The starting design was an antibody Fv set against the co-chaperone HscB homolog from Pseudomonadota, covering the target's N-terminus and nearby helices.

Target: MTKNHFTLFGLSPAFNIDVATLEKNYRVLQSASHPDRFVSATPAEKLQSMQLSTLANEAYQVLKKPSSRAKYILAQQGIDATQETNTSMPVEFLMQQMEWREALDDFKTEKNIASLENLETEMQQEAQSLTNELTTLIDDKNDLVAATETTRKLIFIDKVCIDINKAIELLEN

Starting design: VH: EVKLEESGGGLVQPGGSMKLSCAASGFLFGLSDMDWVRQSPEKGLEWVAEITNKVIVQAIHYAESVKGRFTVSRDDSKSSVYLQMNSLRAEDTGIYYCSGFYFDYWGQGTLVTVSA VL: QVVLTQSPGIMSASPGEKVTITCSASSSGGDMYWFQQKPGTSPKLWIYSTSNLASGVPARFRGSGSGTSYSLTISRMEAEDAATYYCQQYYNNPWTFGGGTKLEIK

Backbone model:
């Protein structure tokens, strides 16, 4: 099949997409193509429904998150954002990563849920700032070098958010 | 068995009109976007129009060269796609293919000749 | 719109020869798709998502590329490979095809 992830859901390729429309169209497509609707269909039609349902789920998972969406857009232009070639994150950001990781570890040890929630809010604000930056870099400027760096940062922020949420859940048990 | 069969081609004078039909079977037509692609010796393959499935939201797209002159439509109850061509020009001459299930399946084409 | 320029327009190759057909995009076209067409028949999807062979396509075919530069390669030309090959982008509407490369057997 020759459909890209955006056009599968009736969207134009862009970093800044209407996520509500994406989610709605995913649910509609997934429901319409679900293999359970084709139990009595021909073997070819069953295969087609499975292929389409699988593609819809994969495309949705890629597009729903800004980090994986940006990674996909860059990959369509020949850039693997997770592959190190001749660029790495700035030293300032690496130092910031260490500070955030230290803060997370300290708050976990102290069992300080309030500080973990404050750190999570800070990370969400950073993620939103990086997401806004990606809209400009990809959609307005087509600055793929800067977009690659910003995507790497956003991937890290997503990981920190996951770790914070796990720490809070464990402490609230 | 997947089958796409175009019909309705023939000879037409410049400025004339013609309607092409494509009858489909053997694939999930209602979940498929349907495309018209034409071919000429001068231009090779040229995408003409797309009508998307109604399951998501039906969208219609045209190549700039045919916009305003051609209208694509579909009838899911008949598993059929149509291309209404108006104000035909010599450069519209070619074999018109119907393509389905995201270009996996192609018909054999129908010849349209626009000549005085 | 994304313009796809194929090179060469026509070429000949002897049996066993390596063949490379190129497709250049005016702006990044995302993944590239290739179609094979023989005289009197409709096009067939040959390579999808830049490097994946469609069902039934011989292993001597390879697709590669990224950004604005893509190619279709035949490691060892066979007589049955004589056909016209078209590249297509399906990332930015309107969907566009290259001008085609007619590959002939010597």
């Amino acid at each position: 099949m020759t459909k890209n992830h955006f056009t599968l859901f009736g969207l134009s390729p862009a970093f800044n997409i209407d996520v509500a429309t994406l989610e709605k169209n995913y649910r509609v497509l997934q429901s319409a193509s679900h293999p359970d609707r084709f139990v009595s269909a021909t073997p070819a039609e069953k295969l087609q429904s499975m292929q389409l349902s699988t593609l819809a789920n994969e495309a949705y998972q890629v597009l729903k998150k800004p980090s994986s969406r940006a990674k996909y857009i860059l990959a369509q232009q020949g850039i693997d954002a997770t592959q190190e070639t001749n660029t790495s994150m700035p030293v300032e950001f690496l130092m910031q990563q260490m500070e955030w990781r230290e803060a997370l570890d300290d708050f976990k040890t102290e069992k300080n849920i309030a500080s973990l929630e404050n750190l999570e809010t800070e990370m969400q604000q950073e993620a939103q700032s990086l997401t806004n930056e990606l809209t400009t870099l990809i959609d307005d400027k087509n600055d793929l070098v800067a977009a690659t760096e910003t995507t790497r940062k956003l991937i890290f922020i997503d990981k920190v958010c996951i770790d914070i949420n796990k720490a809070i859940e464990l402490l609230e048990n | 068995e997947v089958k796409l069969e175009e019909s309705g081609g023939g000879l037409v004078q410049p400025g004339g009109s013609m309607k092409l039909s494509c009858a489909a079977s053997g694939f999930l037509f209602g979940l498929s976007d349907m495309d018209w692609v034409r071919q000429s010796p001068e231009k090779g393959l040229e995408w003409v129009a797309e009508i998307t499935n109604k399951v998501i939201v039906q969208a219609i797209h045209y190549a700039e060269s045919v916009k305003g002159r051609f209208t694509v439509s579909r009838d899911d109850s008949k598993s059929s796609v149509y291309l209404q061509m108006n104000s035909l020009r010599a450069e519209d001459t070619g074999i018109y293919y119907c393509s389905g299930f995201y270009f996996d399946y192609w018909g054999q084409g129908t010849l349209v000749t626009v000549s005085a | 719109q994304v313009v796809l320029t194929q090179s060469p327009g026509i070429m000949s190759a002897s049996p066993g020869e390596k063949v490379t057909i190129t497709c250049s995009a005016s702006s990044s076209g995302g993944d590239m798709y290739w179609f094979q067409q023989k005289p009197g028949t409709s096009p067939k999807l040959w390579i999808y998502s830049t490097s994946n062979l469609a069902s039934g396509v011989p292993a001597r075919f390879r697709g590669s590329g990224s950004g604005t530069s893509y190619s279709l390669t035949i490691s060892r030309m066979e007589a049955e490979d004589a056909a016209t090959y078209y590249c297509q982008q399906y990332y930015n509407n309107p969907w566009t095809f290259g001008g085609g490369t007619k590959l002939e057997i010597k």

Residues are numbered sequentially along each chain, not by an antibody scheme. Heavy-chain Leu28, Leu31 and Ile56 rested on the helices, while heavy-chain Asp33 and Glu50 formed salt bridges with target Lys3. The light chain met the N-terminus and the region around target Gln76. All structures were computed, and every verdict on binding came from a predicted interface score rather than a measurement.

Each trial was built on, and compared with, the best design so far, called the reference.

## Trial 1

Heavy-chain tyrosine 102 was changed to isoleucine, and light-chain tyrosine 90 to glutamine. Tyr102, in CDR-H3, had lain against target Met1 and Lys3, its backbone hydrogen-bonded to Thr2. Tyr90, in CDR-L3, had touched target Thr2 and hydrogen-bonded to Lys3 and Asn4.

The variant was far inferior by the score and could not be placed reliably. One or both rings probably helped hold the target's N-terminus.

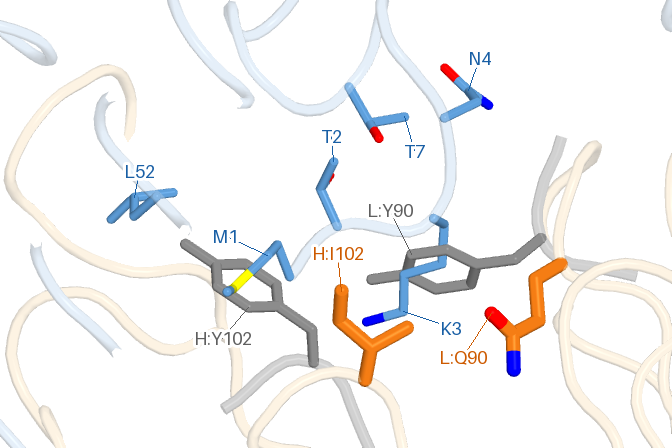
Heavy-chain tyrosine 102 to isoleucine and light-chain tyrosine 90 to glutamine, with old side chains gray, new ones orange, and target Met1, Thr2, Lys3 and Asn4 among the blue residues. These views use one predicted model apiece and draw its polar contacts as dashes; a bond that most other predictions lack is treated as absent in the text.

## Trial 2

The mutation was heavy-chain aspartate 104 to glutamate, in CDR-H3. The aspartate had rested on target Met1 and hydrogen-bonded to its backbone.

By the score, the result was about level, and the reference stayed. Glutamate only grazed Met1, and contacts with target Thr2 were lost, while light-chain Trp95 reached target Lys3. These changes may have offset each other.

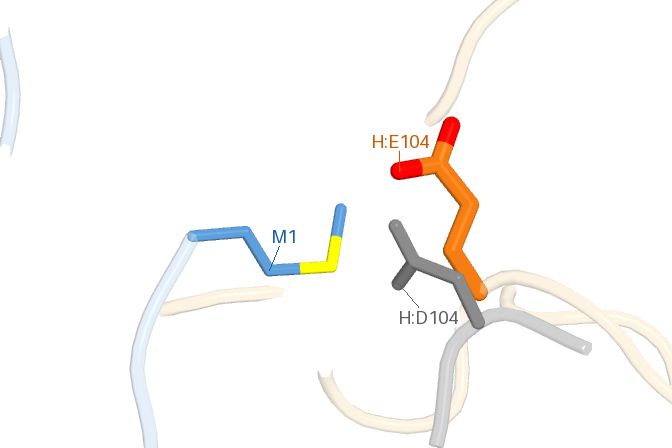
Heavy-chain aspartate 104 to glutamate, beside target Met1.

## Trial 3

Heavy-chain phenylalanine 27 to tyrosine, in CDR-H1, was paired with light-chain asparagine 92 to serine, in CDR-L3. The former had brushed target Glu45 and Gln48, the latter target Pro13.

The pair proved far inferior by the score. No dependable pose emerged, and such faint original contacts did not explain the loss.

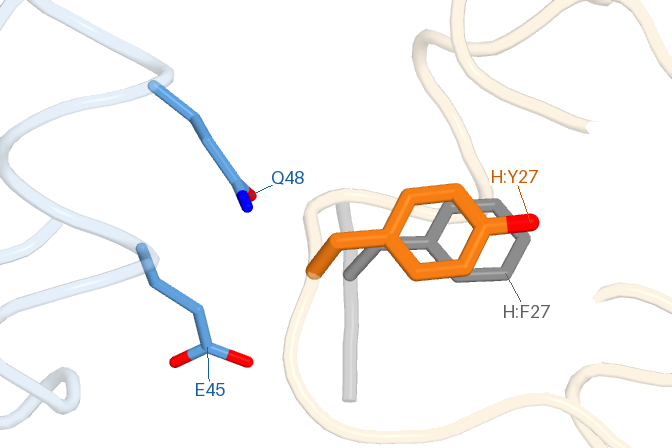
Heavy-chain phenylalanine 27 to tyrosine, near target Glu45 and Gln48.

## Trial 4

Light-chain glycine 29, a CDR-L1 residue without persistent target contact, was changed to alanine.

This single methyl group left the design far inferior by the score, its placement uncertain. Glycine allows backbone conformations that alanine disfavors, so the loop's shape may have depended on it.

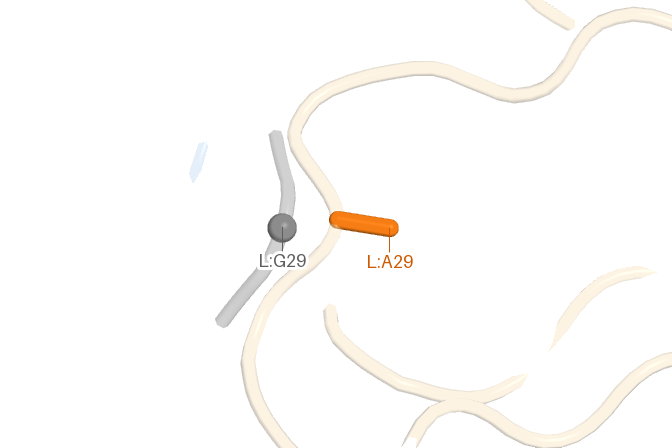
Light-chain glycine 29 to alanine, with no target residue near enough to draw.

## Trial 5

Heavy-chain leucine 28 went to methionine and light-chain tyrosine 90 to tryptophan. Leu28, in CDR-H1, had nestled among target Phe38, Glu45, Gln48 and Ser49; Tyr90 had engaged target Thr2, Lys3 and Asn4.

The outcome was far inferior by the score, with no trustworthy pose. Both replacements were hydrophobic, which suggested that shape or a particular hydrogen bond mattered at one site or both.

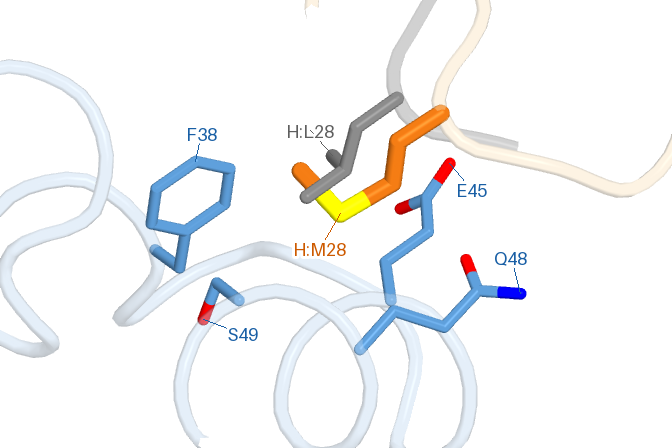
Heavy-chain leucine 28 to methionine, among target Phe38, Glu45, Gln48 and Ser49.

## Trial 6

Light-chain proline 94 was changed to serine. This CDR-L3 proline had made no lasting contact with the target.

Superior by the score, the variant became the reference. Serine made no lasting contact either, but the interface shifted. Light-chain Tyr48 met target Met1, and light-chain Ser49 hydrogen-bonded to that residue's backbone. Heavy-chain Val55 replaced Ile56 against target Leu29, while heavy-chain Tyr102 lost contacts with target Thr2 and Lys3. Removing proline's backbone constraint may have let the Fv settle differently.

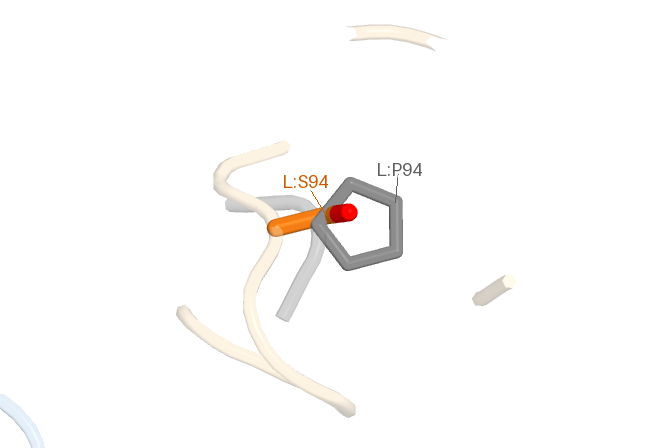
Light-chain proline 94 to serine, with the old binder laid onto the new pose and no target residue close enough to show.

## Trial 7

In CDR-H2, heavy-chain isoleucine 56 was changed to threonine. The isoleucine had lain against target Asn25 and Val28.

The mutation was inferior by the score. Threonine kept Asn25 but lost Val28, plausibly because a smaller, more polar side chain covered this largely nonpolar patch less well.

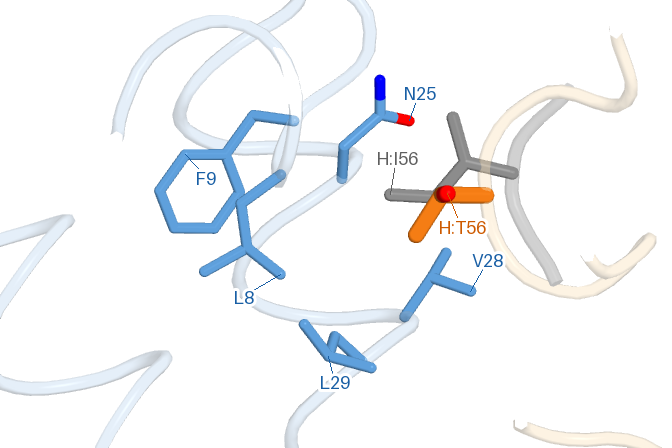
Heavy-chain isoleucine 56 to threonine, with target Leu8, Phe9, Asn25, Val28 and Leu29.

## Trial 8

Heavy-chain threonine 52 to glutamate, in CDR-H2, accompanied light-chain tyrosine 90 to glutamine. Thr52 had skimmed target Lys3, and Tyr90 had pressed against it.

By the score this design was far inferior, and its pose was unresolved. The mutation shared with the first trial cast suspicion on losing the ring, although a further acid near heavy-chain Asp33 and Glu50 might also have been unfavorable.

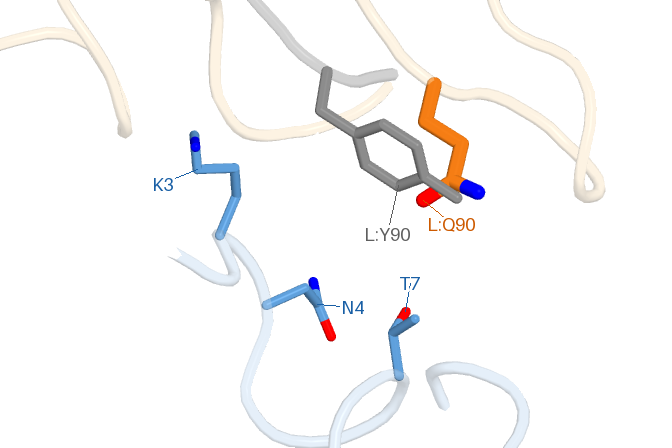
Light-chain tyrosine 90 to glutamine, with target Lys3, Asn4 and Thr7.

## Trial 9

Two CDR-H1 neighbors changed: heavy-chain leucine 31 to glutamine and serine 32 to arginine. Leu31 had contacted target Ala32, Ser33 and Leu52, and Ser32 had hydrogen-bonded to target Gln48.

Together they were far inferior by the score, yielding no reliable arrangement. A polar amide may have suited the nonpolar patch poorly, or arginine may have been too large for serine's place.

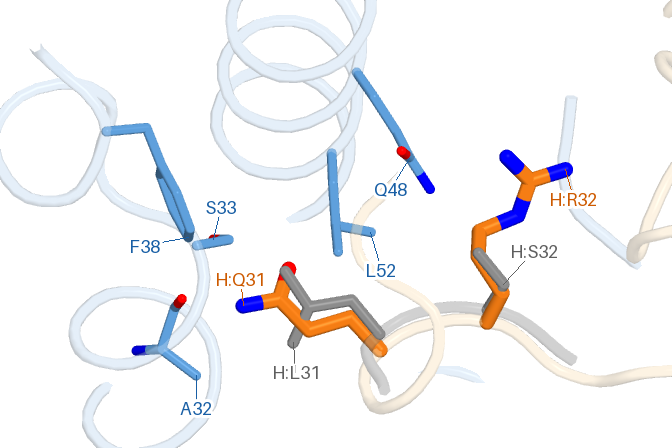
Heavy-chain leucine 31 to glutamine and serine 32 to arginine, laid onto the earlier pose beside target Ala32, Ser33, Phe38, Gln48 and Leu52.

## Trial 10

Heavy-chain aspartate 104 to glutamate returned, now with light-chain asparagine 52 to lysine in CDR-L2. Neither old residue had touched the target consistently in the reference.

The combination was superior by the score, and both mutations were carried forward. Glu104 grazed target Met1 and Lys52 found no stable partner, so contacts did not explain the gain. Glutamate alone had made little difference earlier, but on another background, so neither mutation could be credited separately.

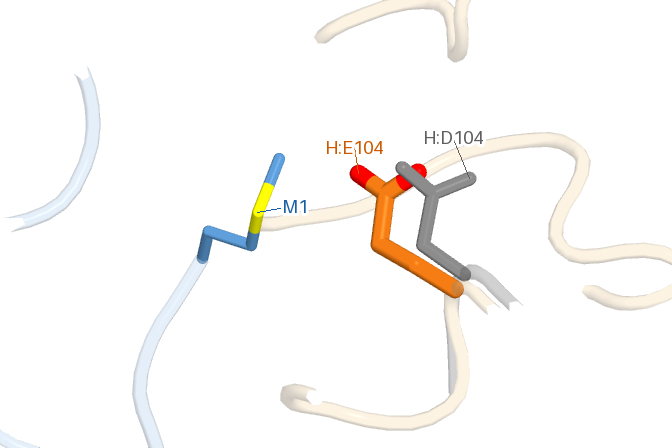
Heavy-chain aspartate 104 to glutamate, near target Met1.

## Trial 11

Heavy-chain glycine 26 was changed to tyrosine, and light-chain tyrosine 90 to aspartate. Gly26, in CDR-H1, had brushed target Thr42, Ala44 and Glu45; Tyr90 had rested on target Lys3 and Thr7.

The design came out far inferior by the score. Tyr26 made only glancing contacts, and Asp90 merely brushed target Asn4. Heavy-chain Phe27 and Ser32 lost their hold on target Gln48, among other shifts. A distorted CDR-H1, the missing ring beside Lys3, or both could have been responsible.

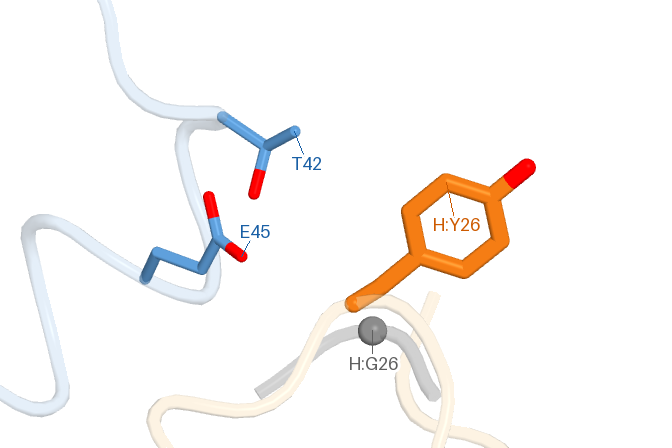
Heavy-chain glycine 26 to tyrosine, beside target Thr42 and Glu45.

## Trial 12

Heavy-chain phenylalanine 101 to histidine, in CDR-H3, came with light-chain aspartate 31 to lysine, in CDR-L1. Phe101 had lain against target Met1, Gln48 and Gln51, while Asp31 had just reached target Gln76.

This variant was far inferior by the score. Histidine touched the same partners only lightly, and lysine had no regular contact. Heavy-chain Phe27, Leu31 and Ile56 each lost a contact, though Ile56 gained target Val28. The more polar ring or the charge reversal may have unsettled the fit.

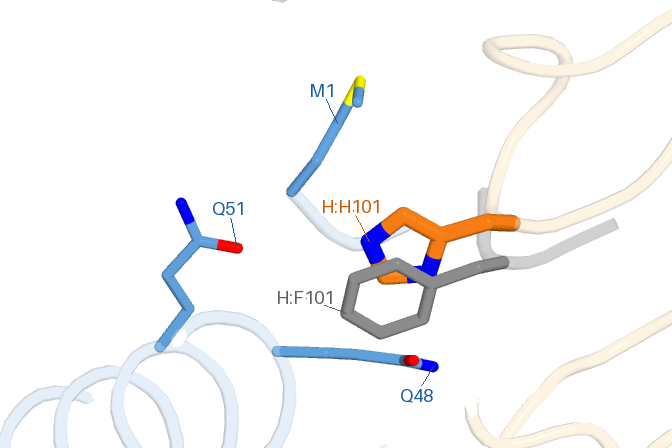
Heavy-chain phenylalanine 101 to histidine, with target Met1, Gln48 and Gln51.

## Trial 13

The mutations were heavy-chain leucine 28 to tyrosine and heavy-chain glutamate 104 to valine. Leu28 had sat among target Phe38, Glu45, Gln48 and Ser49, and Glu104 had grazed target Met1.

By the score, the pair was far inferior. Tyr28 lost Ser49 but kept its other partners, and heavy-chain Leu31 left target Ser33. Val104 settled against Met1 as heavy-chain Phe101 lost it. The bulky tyrosine may have displaced CDR-H1, though valine's part could not be separated.

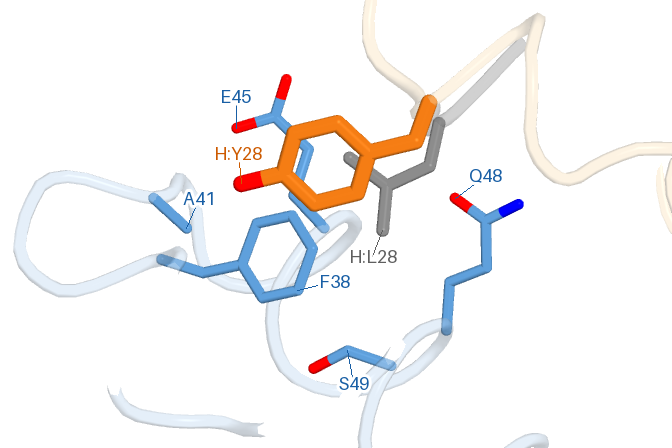
Heavy-chain leucine 28 to tyrosine, among target Phe38, Ala41, Glu45, Gln48 and Ser49.

## Trial 14

Heavy-chain phenylalanine 101, which had contacted target Met1, Gln48 and Gln51, was changed to valine.

The two designs were about equal by the score, and the reference was retained. Valine only skimmed Met1 and Gln48; heavy-chain Phe27 also lost Gln48, and light-chain Ser49 its hydrogen bond to Met1. The ring's packing thus seemed dispensable, suggesting that the loss in trial 12 arose from histidine's polarity or the accompanying lysine.

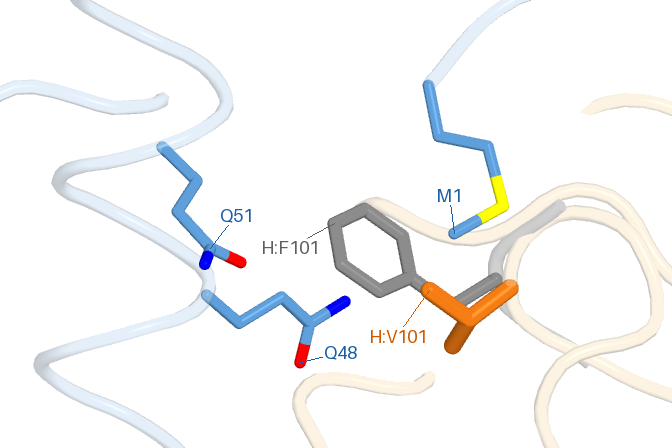
Heavy-chain phenylalanine 101 to valine, with target Met1, Gln48 and Gln51.

## The resulting design

The best design came from trial 10. It carried light-chain proline 94 to serine, light-chain asparagine 52 to lysine and heavy-chain aspartate 104 to glutamate. It was far superior to the start by the score, with a confidently predicted interface.

Final design: VH: EVKLEESGGGLVQPGGSMKLSCAASGFLFGLSDMDWVRQSPEKGLEWVAEITNKVIVQAIHYAESVKGRFTVSRDDSKSSVYLQMNSLRAEDTGIYYCSGFYFEYWGQGTLVTVSA VL: QVVLTQSPGIMSASPGEKVTITCSASSSGGDMYWFQQKPGTSPKLWIYSTSKLASGVPARFRGSGSGTSYSLTISRMEAEDAATYYCQQYYNNSWTFGGGTKLEIK

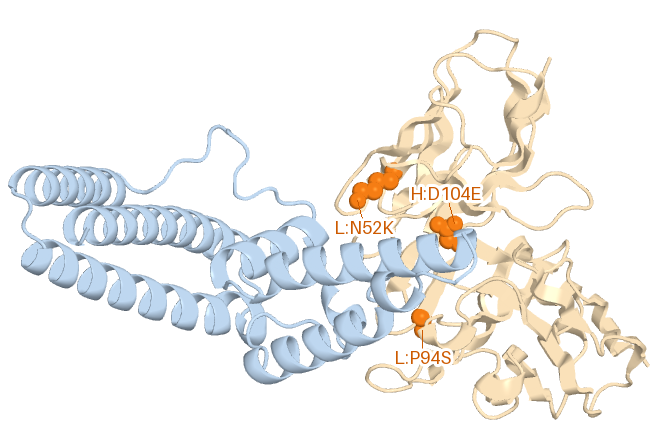
The final complex, with the target pale blue, the binder pale orange, and side chains differing from the start as orange spheres.

## What the predictions favored

On the target's helices, the predictions favored aliphatic side chains: heavy-chain Leu28 and Leu31 around target Phe38, Val55 against target Val28 and Leu29, and Ile56 against target Phe9 and Asn25. Target Gln48 took hydrogen bonds from the small heavy-chain Ser32 and the Leu28 backbone.

At the N-terminus, the favored design surrounded target Lys3 with acids, heavy-chain Asp33 and Glu50, and aromatic rings, light-chain Tyr90 and Trp95. Light-chain Tyr33 and Ser49 hydrogen-bonded to the target's backbone, while heavy-chain position 101 accepted either phenylalanine or valine.

The clearest things to avoid were alanine at light-chain position 29 and threonine at heavy-chain position 56. Every replacement of light-chain Tyr90 or heavy-chain Leu28 or Leu31 also fared badly, though always alongside another mutation. The predicted gains came from keeping these anchors and changing loop positions that scarcely met the target.